# Designing a nanobody against an EF-hand domain-containing protein from Cicadellinae

Target, an EF-hand domain-containing protein from Cicadellinae: MSCAPANLDRPSLTDVNLENLFVAMSKGGDSKADGRTMNQQVAEQWLTKAQVIDKTISQADVSNAFKKTGKSAVNFTDFVKILSDLAGSKKADLHGIKEKLLKVPAP

Starting nanobody, numbered sequentially along the chain: QVQLVESGGRLVQTGGSLRLSCAASGDTFSLLNMGWFRQAPGKEREFVAAIIIVSGRTYYADSVAGRFTISRDNAKNTVALQMNSLKPEDTAIYYCAAQSRSGSPRTYDYWGQGTQVTVSS

Predicted starting complex, target first:
């Protein structure tokens, strides 16, 4: 992990792109879904494909982070809070997690 | 294909206000977000603001946060940028831009012609 996040220069564009991808992932090709919330299964699949779930951040860590929200489906704000909590508890780079997620193609 | 047309740029005094408008036409169903960029002479084009169509969430560059407000109109094909407390540093050509589902990821696929904003001391 880098000593200082290099992404502070442009955080708003990263989050614009991440929210766009969140919407696409949440819909999963269902044109009738509105893309406002993402269920835990879809989020875990995305985190796995992005290699955010690894030897440092386990699937159990992700499940516990979702459990702390008290919700079975989360909006984008909740999703980013989950990523932030995972990064903090595992000493991982939050910007790096977002960049990994952005590398997964939209469905 | 989507066409974007900006309007509203003009000369204003420091501390003044100005509202820019951008009309989108064509295949607008594919749009994910609309936003504003600006470019001063001799500088790189920089992000100003964006609005996410699905959620309505807005994003702002630090240099304009608290002074500028992006909004989307009743027609949903028009975005506006309300610019308050204008400074000479806000002088630039302002471009409306849109990111589409069918375009390249992480890029803005459609751009307007630009509208000049000049803030005098």
């Amino acid at each position: 992990m880098s000593c200082a996040p290099a992404n502070l220069d442009r955080p708003s564009l990263t989050d614009v792109n991440l929210e766009n991808l969140f919407v696409a992932m949440s819909k999963g090709g269902d044109s009738k879904a509105d893309g406002r919330t993402m269920n835990q299964q879809v989020a875990e699949q995305w985190l796995t494909k992005a290699q955010v779930i690894d030897k440092t951040i386990s699937q159990a860590d992700v499940s516990n982070a979702f459990k702390k929200t008290g919700k079975s489906a989360v909006n984008f704000t909740d999703f980013v809070k989950i990523l932030s909590d995972l990064a903090g508890s595992k000493k991982a780079d939050l910007h790096g997690i977002k960049e990994k997620l952005l590398k997964v193609p939209a469905p | 294909q989507v066409q974007l047309v900006e309007s509203g740029g003009r000369l204003v005094q420091t501390g003044g206000s100005l509202r820019l408008s951008c009309a989108a036409s064509g295949d607008t169903f594919s749009l994910l977000n609309m936003g504003w960029f600006r470019q001063a002479p001799g500088k790189e084009r920089e992000f100003v603001a964006a609005i996410i169509i699905v959620s309505g969430r807005t994003y702002y560059a630090d240099s304009v946060a608290g002074r500028f407000t992006i909004s989307r109109d009743n027609a949903k094909n028009t975005v506006a940028l309300q610019m308050n407390s204008l400074k000479p540093e806000d002088t630039a050509i302002y471009y409306c831009a849109a990111q589409s589902r069918s375009g390249s990821p992480r890029t803005y696929d459609y751009w307007g012609q630009g509208t000049q904003v000049t803030v005098s001391s």

All structures and effects described here were computed, not measured by experiment.

## Trial 1: R57H+R101P+Y108F

In the binder's CDR2, Arg57 lay against target Glu19, forming a salt bridge with it and a hydrogen bond to Thr77. In CDR3, Arg101 sat near target Lys27, and Tyr108 grazed target Val16. With R57H+R101P+Y108F applied, predicted binding rose sharply, and this became the best design so far.

His57 packed against and hydrogen-bonded to Glu19, Pro101 brushed target Ala24 and Ala106, and Phe108 settled on target Leu13. Binder Phe47 also gained Val16, and binder Arg106 bonded to the backbone of target Glu99. Relief of charge repulsion and better hydrophobic packing may both have helped, but this trial could not separate the swaps.

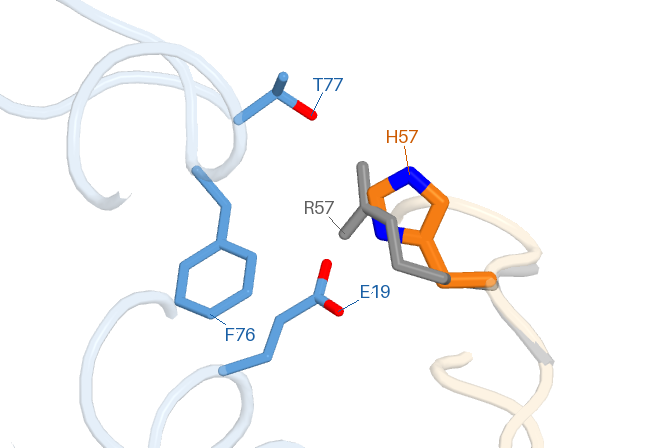
R57H near target Glu19, Phe76 and Thr77, with the old side chain gray, the new one orange and target residues blue. These views use one predicted model apiece and draw its polar contacts as dashes; some don't hold up in repeat predictions, and the text doesn't count them.

## Trial 2: Y59L+Q99I+P105K

Binder Tyr59, in CDR2, rested on target Asp15 and Val16 and hydrogen-bonded to Glu19. In CDR3, Gln99 bonded to target Asn17, and Pro105 lay against target Leu21 and Leu102. The Y59L+Q99I+P105K variant was predicted to perform far worse than the best design so far.

No reliable pose emerged. The swaps removed hydrogen-bonding groups and put a charge where leucines had been met, and any of these changes could have been responsible.

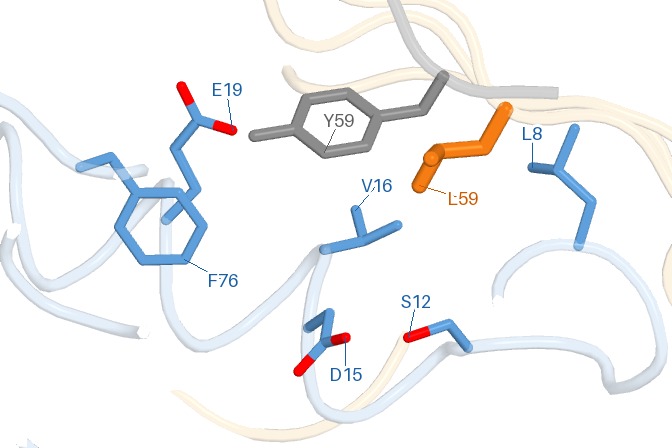
Y59L beside target Asp15, Val16 and Glu19.

## Trial 3: Y59F+G103Y+R106I

Binder Tyr59 again started on target Asp15, Val16 and Glu19, while Gly103 in CDR3 had no stable partner. Nearby Arg106 leaned on target Leu102 and held Glu99 by a salt bridge and a backbone hydrogen bond. The Y59F+G103Y+R106I variant bound far more weakly in the prediction and was set aside.

Phe59 and Ile106 kept their packing on Asp15, Val16 and Leu102, Tyr103 found no lasting contact, and binder Pro105 lost Leu102. Giving up polar bonds to both glutamates was a plausible cause, though no single swap could be blamed.

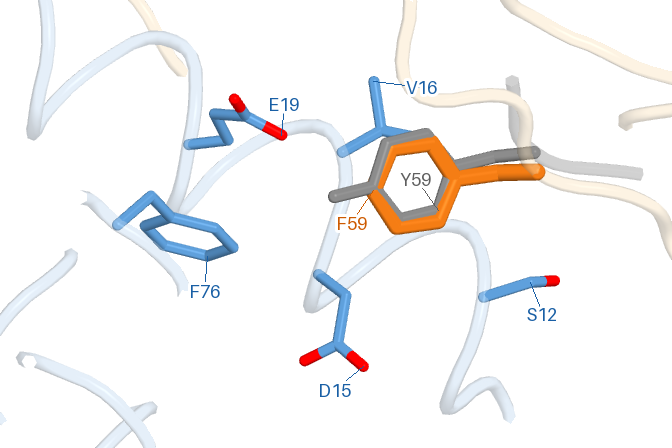
Y59F with target Asp15, Val16 and Glu19.

## Trial 4: F108I

Binder Phe108 sat against target Leu13. The F108I variant was predicted to associate less readily than the best design so far.

Ile108 made no consistent contact, and the pose shifted. Binder Arg106 moved onto target Asn17 and lost its bond to the Glu99 backbone, while binder Gln99 lost its bond to Asn17. Isoleucine probably lacked the reach to cover Leu13, so hydrophobicity alone was not enough.

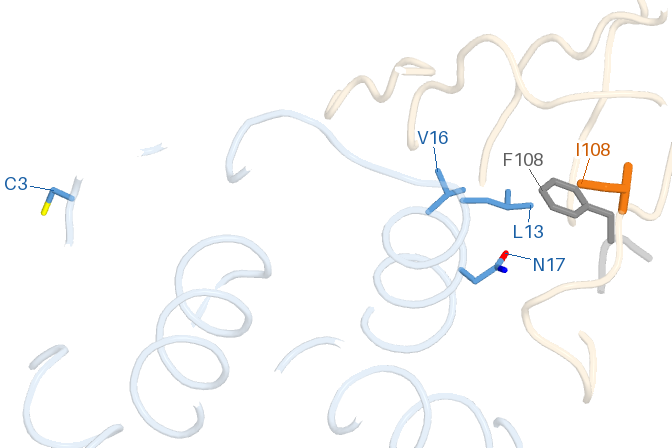
F108I near target Leu13, Val16 and Asn17.

## Trial 5: I52H

Ile52, in the binder's CDR2, packed against target Glu19. In the I52H variant, the binder's predicted hold was much weaker, so isoleucine stayed.

The complex could not be modelled with confidence. A polar ring may have fitted poorly where several binder side chains already converged on Glu19.

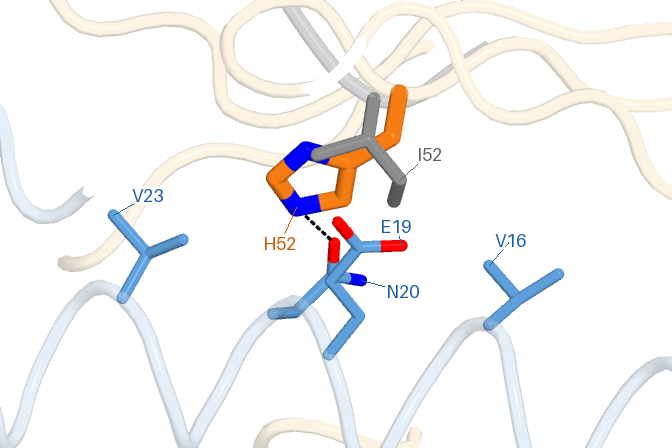
I52H among target Val16, Glu19, Asn20 and Val23.

## Trial 6: F29S

Phe29, in the binder's CDR1, had no persistent contact with the target. F29S was predicted to be a stronger binder and became the best design so far.

Ser29 had no such contact either, so the interface did not explain the gain. An indirect effect on the loop's shape was possible.

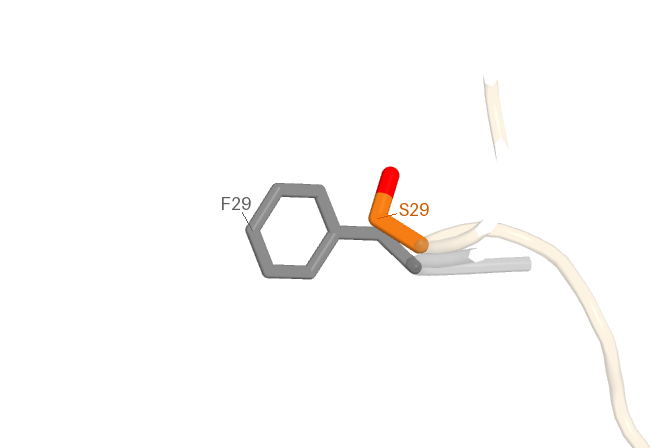
F29S, with no target residue close enough to draw.

## Trial 7: Y59F

Binder Tyr59 covered target Asp15 and Val16 and offered its hydroxyl to Glu19. With Y59F applied alone, predicted binding fell steeply, and tyrosine was retained.

Phe59 preserved the packing but could not bond to Glu19. The hydrogen bonds from binder Gln99 to target Asn17 and from binder Arg106 to the target Glu99 backbone also disappeared. Since only the hydroxyl had been removed, its bond to Glu19 likely helped seat the whole binder.

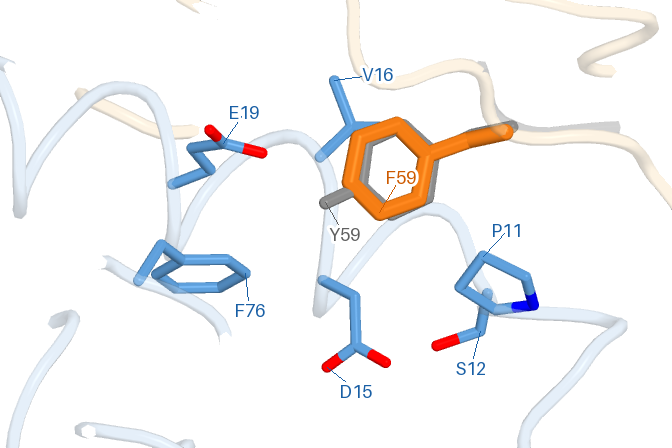
Y59F alongside target Asp15, Val16 and Glu19.

## Trial 8: V54T

Val54, in the binder's CDR2, touched target Val23 and Arg36, with a backbone hydrogen bond to the latter. The V54T variant was computed to perform worse than the best design so far.

Thr54 kept Val23 and the backbone bond but no longer packed on Arg36. Threonine is shaped much like valine, so trading a methyl for a hydroxyl probably cost useful nonpolar contact.

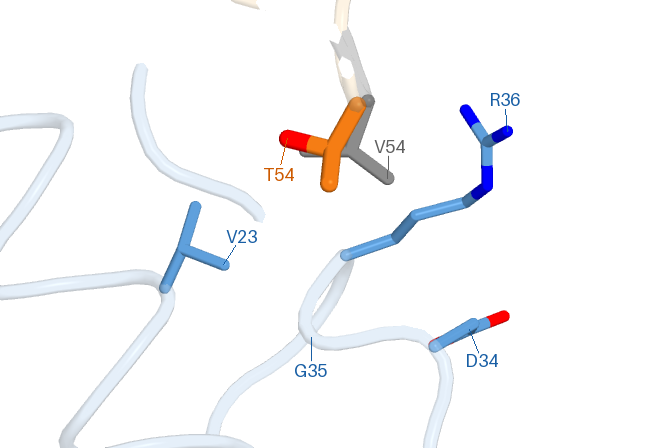
V54T beside target Val23 and Arg36.

## Trial 9: H57F

Binder His57 lay against target Glu19 and hydrogen-bonded to it. The H57F variant was predicted to bind far worse and was dropped.

It gave no trustworthy pose. Phenylalanine keeps a flat ring but offers a carboxylate no hydrogen-bond donor, which was the likely problem.

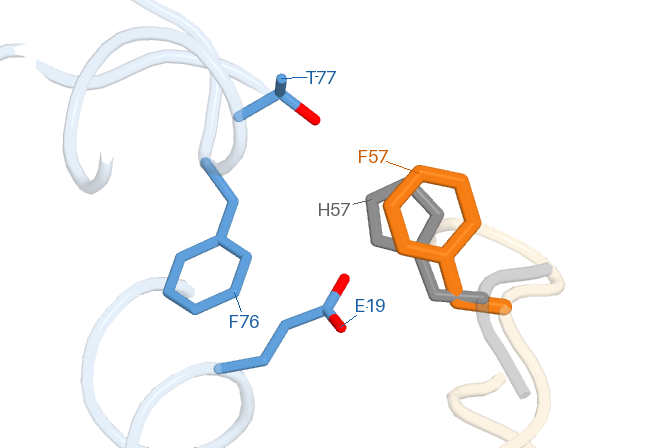
H57F near target Glu19, Phe76 and Thr77.

## Trial 10: Y59S

Binder Tyr59 combined ring contacts on target Asp15 and Val16 with its bond to Glu19. The Y59S variant was expected to associate much less readily than the best design so far.

Its placement on the target was uncertain. Serine has a hydroxyl but presumably could neither reach Glu19 nor cover Val16. Taken with Y59F, this suggested that the position needed both ring and hydroxyl.

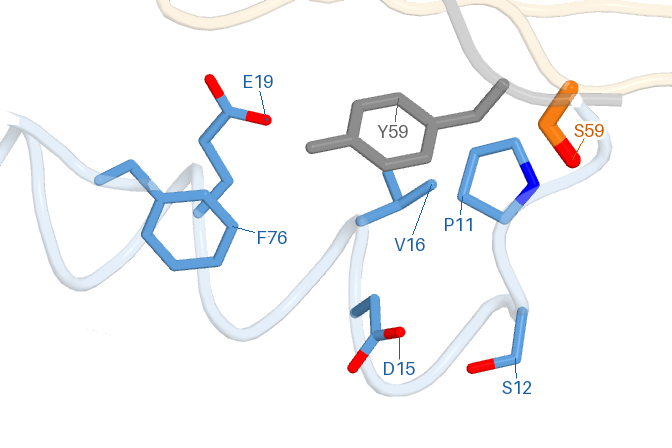
Y59S with target Asp15, Val16 and Glu19.

## Trial 11: R106N

Binder Arg106 engaged both the charge and the backbone of target Glu99 and rested on Leu102. In the R106N variant, the modelled hold on the target was weaker, so arginine stayed.

Asn106 lost these contacts and bonded to target Asn17 instead, while binder Val54 lost target Val23. The short, neutral amide apparently could not replace arginine's reach and charge.

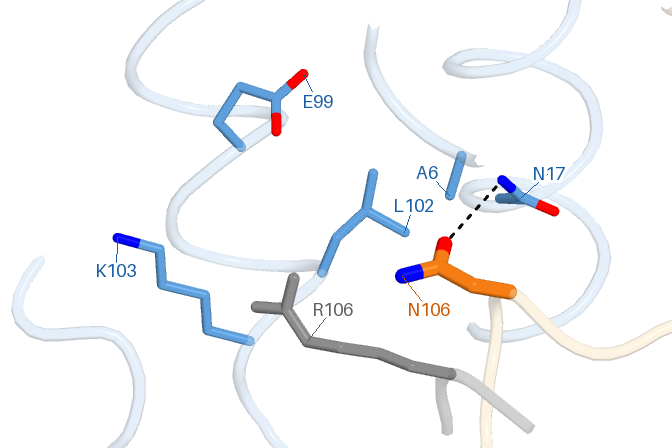
R106N among target Asn17, Glu99 and Leu102.

## Trial 12: G103Q

Gly103, in the binder's CDR3, had no regular partner on the target. G103Q was predicted to be a stronger binder and was carried forward as the best design so far.

Gln103 only skimmed target Pro105, but binder Leu32 gained target Ala24, and framework Phe37 gained target Leu13. The benefit may have been indirect, with a less flexible loop seating the binder more snugly.

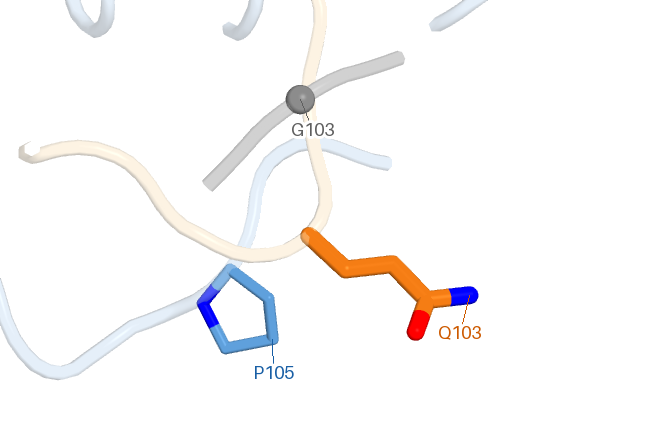
G103Q near target Pro105, with the old binder laid onto the new pose.

## Trial 13: H57R

Binder His57 met target Glu19 through packing and a hydrogen bond. When H57R restored the starting residue, predicted binding went down, and histidine was kept.

Arg57 regained the salt bridge to Glu19 and the bond to target Thr77, so the contacts did not explain the loss. A compact donor may suit this spot better than a long, flexible one. Histidine's advantage here suggested that R57H had contributed in trial 1.

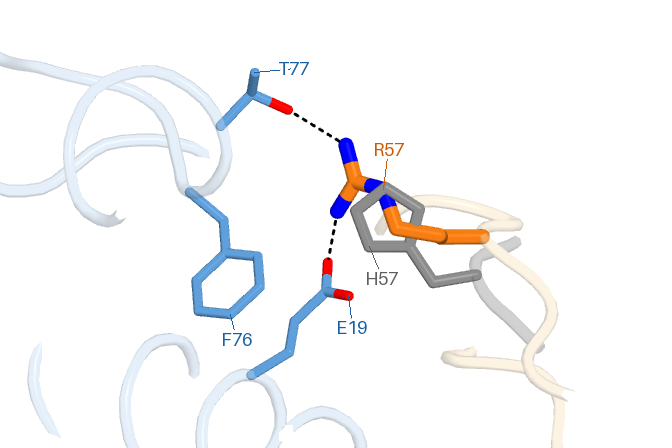
H57R beside target Glu19, Phe76 and Thr77.

## Trial 14: R106N

With Gln103 now in the binder, Arg106 still held target Glu99 and Leu102. This time the R106N variant was predicted to perform far worse than the best design so far.

Asn106 packed on target Asn17 and Leu102 but left Glu99 unpaired. Binder Gln99 traded packing on target Asn20 for a hydrogen bond, binder Leu32 lost target Ala24, and binder Pro105 lost target Leu21. Releasing Glu99 seemed to loosen the surrounding interface too.

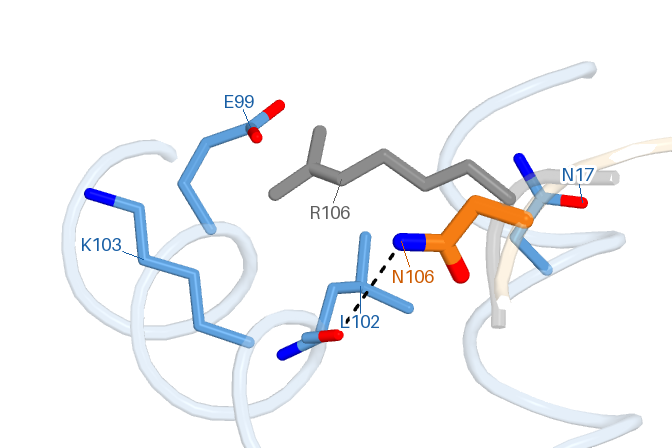
R106N near target Asn17, Glu99 and Leu102.

## Trial 15: L32I+S100Y+R106H

Leu32, in the binder's CDR1, lay across target Asn20, Val23 and Ala24. In CDR3, Ser100 grazed Asn20, and Arg106 gripped target Glu99 and Leu102. The L32I+S100Y+R106H variant bound more weakly in the model and was not kept.

Ile32 and Tyr100 reproduced the old contacts, while His106 kept Leu102 but exchanged Glu99 for a bond to target Asn17. Binder Phe37 lost target Leu13, and binder Pro105 parted from the target's own Pro105. Losing Glu99 fitted the earlier results, although the other swaps may have contributed.

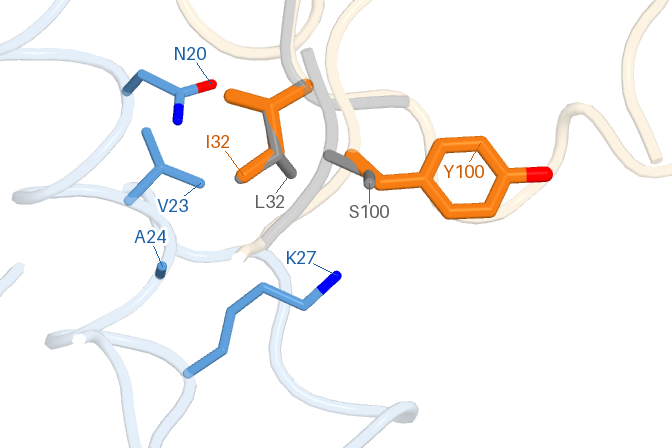
L32I and S100Y near target Asn20, Val23, Ala24 and Lys27.

## Trial 16: Q99T

Binder Gln99 hydrogen-bonded to target Asn17 and lay against Asn20. The Q99T variant was predicted to associate less readily than the best design so far.

Thr99 merely brushed Asn20, and the pose moved, separating binder Leu32, Phe47 and Pro105 from target Ala24, Ser12 and Pro105, respectively. Threonine was probably too short to reach Asn17.

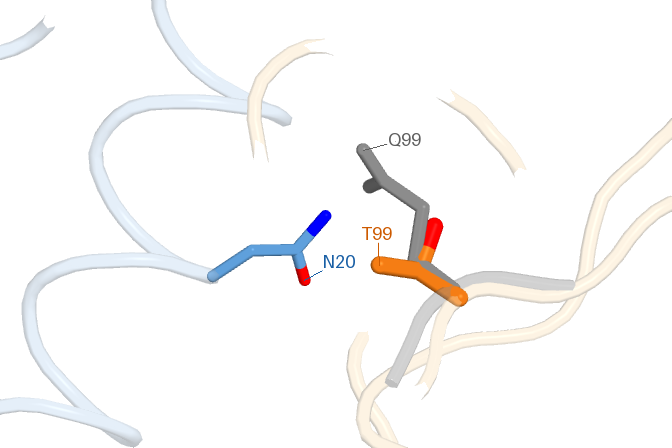
Q99T beside target Asn20, with the old binder laid onto the new pose.

## The final design and what the target wants

The best design overall came from trial 12 and carried F29S+R57H+R101P+G103Q+Y108F. It had a confidently modelled interface and was predicted to bind far better than the starting nanobody.

Final sequence: QVQLVESGGRLVQTGGSLRLSCAASGDTSSLLNMGWFRQAPGKEREFVAAIIIVSGHTYYADSVAGRFTISRDNAKNTVALQMNSLKPEDTAIYYCAAQSPSQSPRTFDYWGQGTQVTVSS

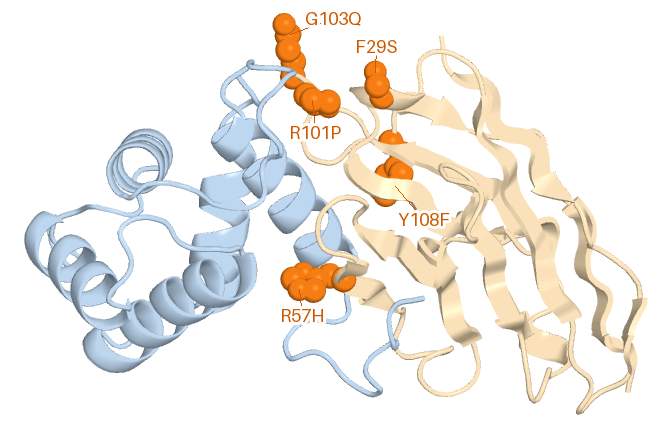
The whole final complex, with the target pale blue, the binder pale orange and side chains that differ from the start as orange spheres.

The predictions favored a binder that surrounded target Glu19 with hydrogen-bond donors from Ser55, His57 and Tyr59, with Ile52 packed alongside. In CDR3, they favored the long, positive Arg106 for target Glu99, and Gln99 to reach target Asn17.

Nonpolar side chains carried much of the rest. Binder Phe37, Phe47 and Phe108 covered target Leu13, Leu32 and Val54 met target Val23, and binder Pro105 lay on target Leu21 and Leu102. Ser29 and Gln103 were preferred despite little or no direct contact, while Pro101, on target Ala24, was never tested alone.

The predictions argued against removing donors around Glu19, shortening binder positions 99, 106 or 108, and making 52 or 54 polar. Less certainly, they also favored keeping positive charge away from target Lys27.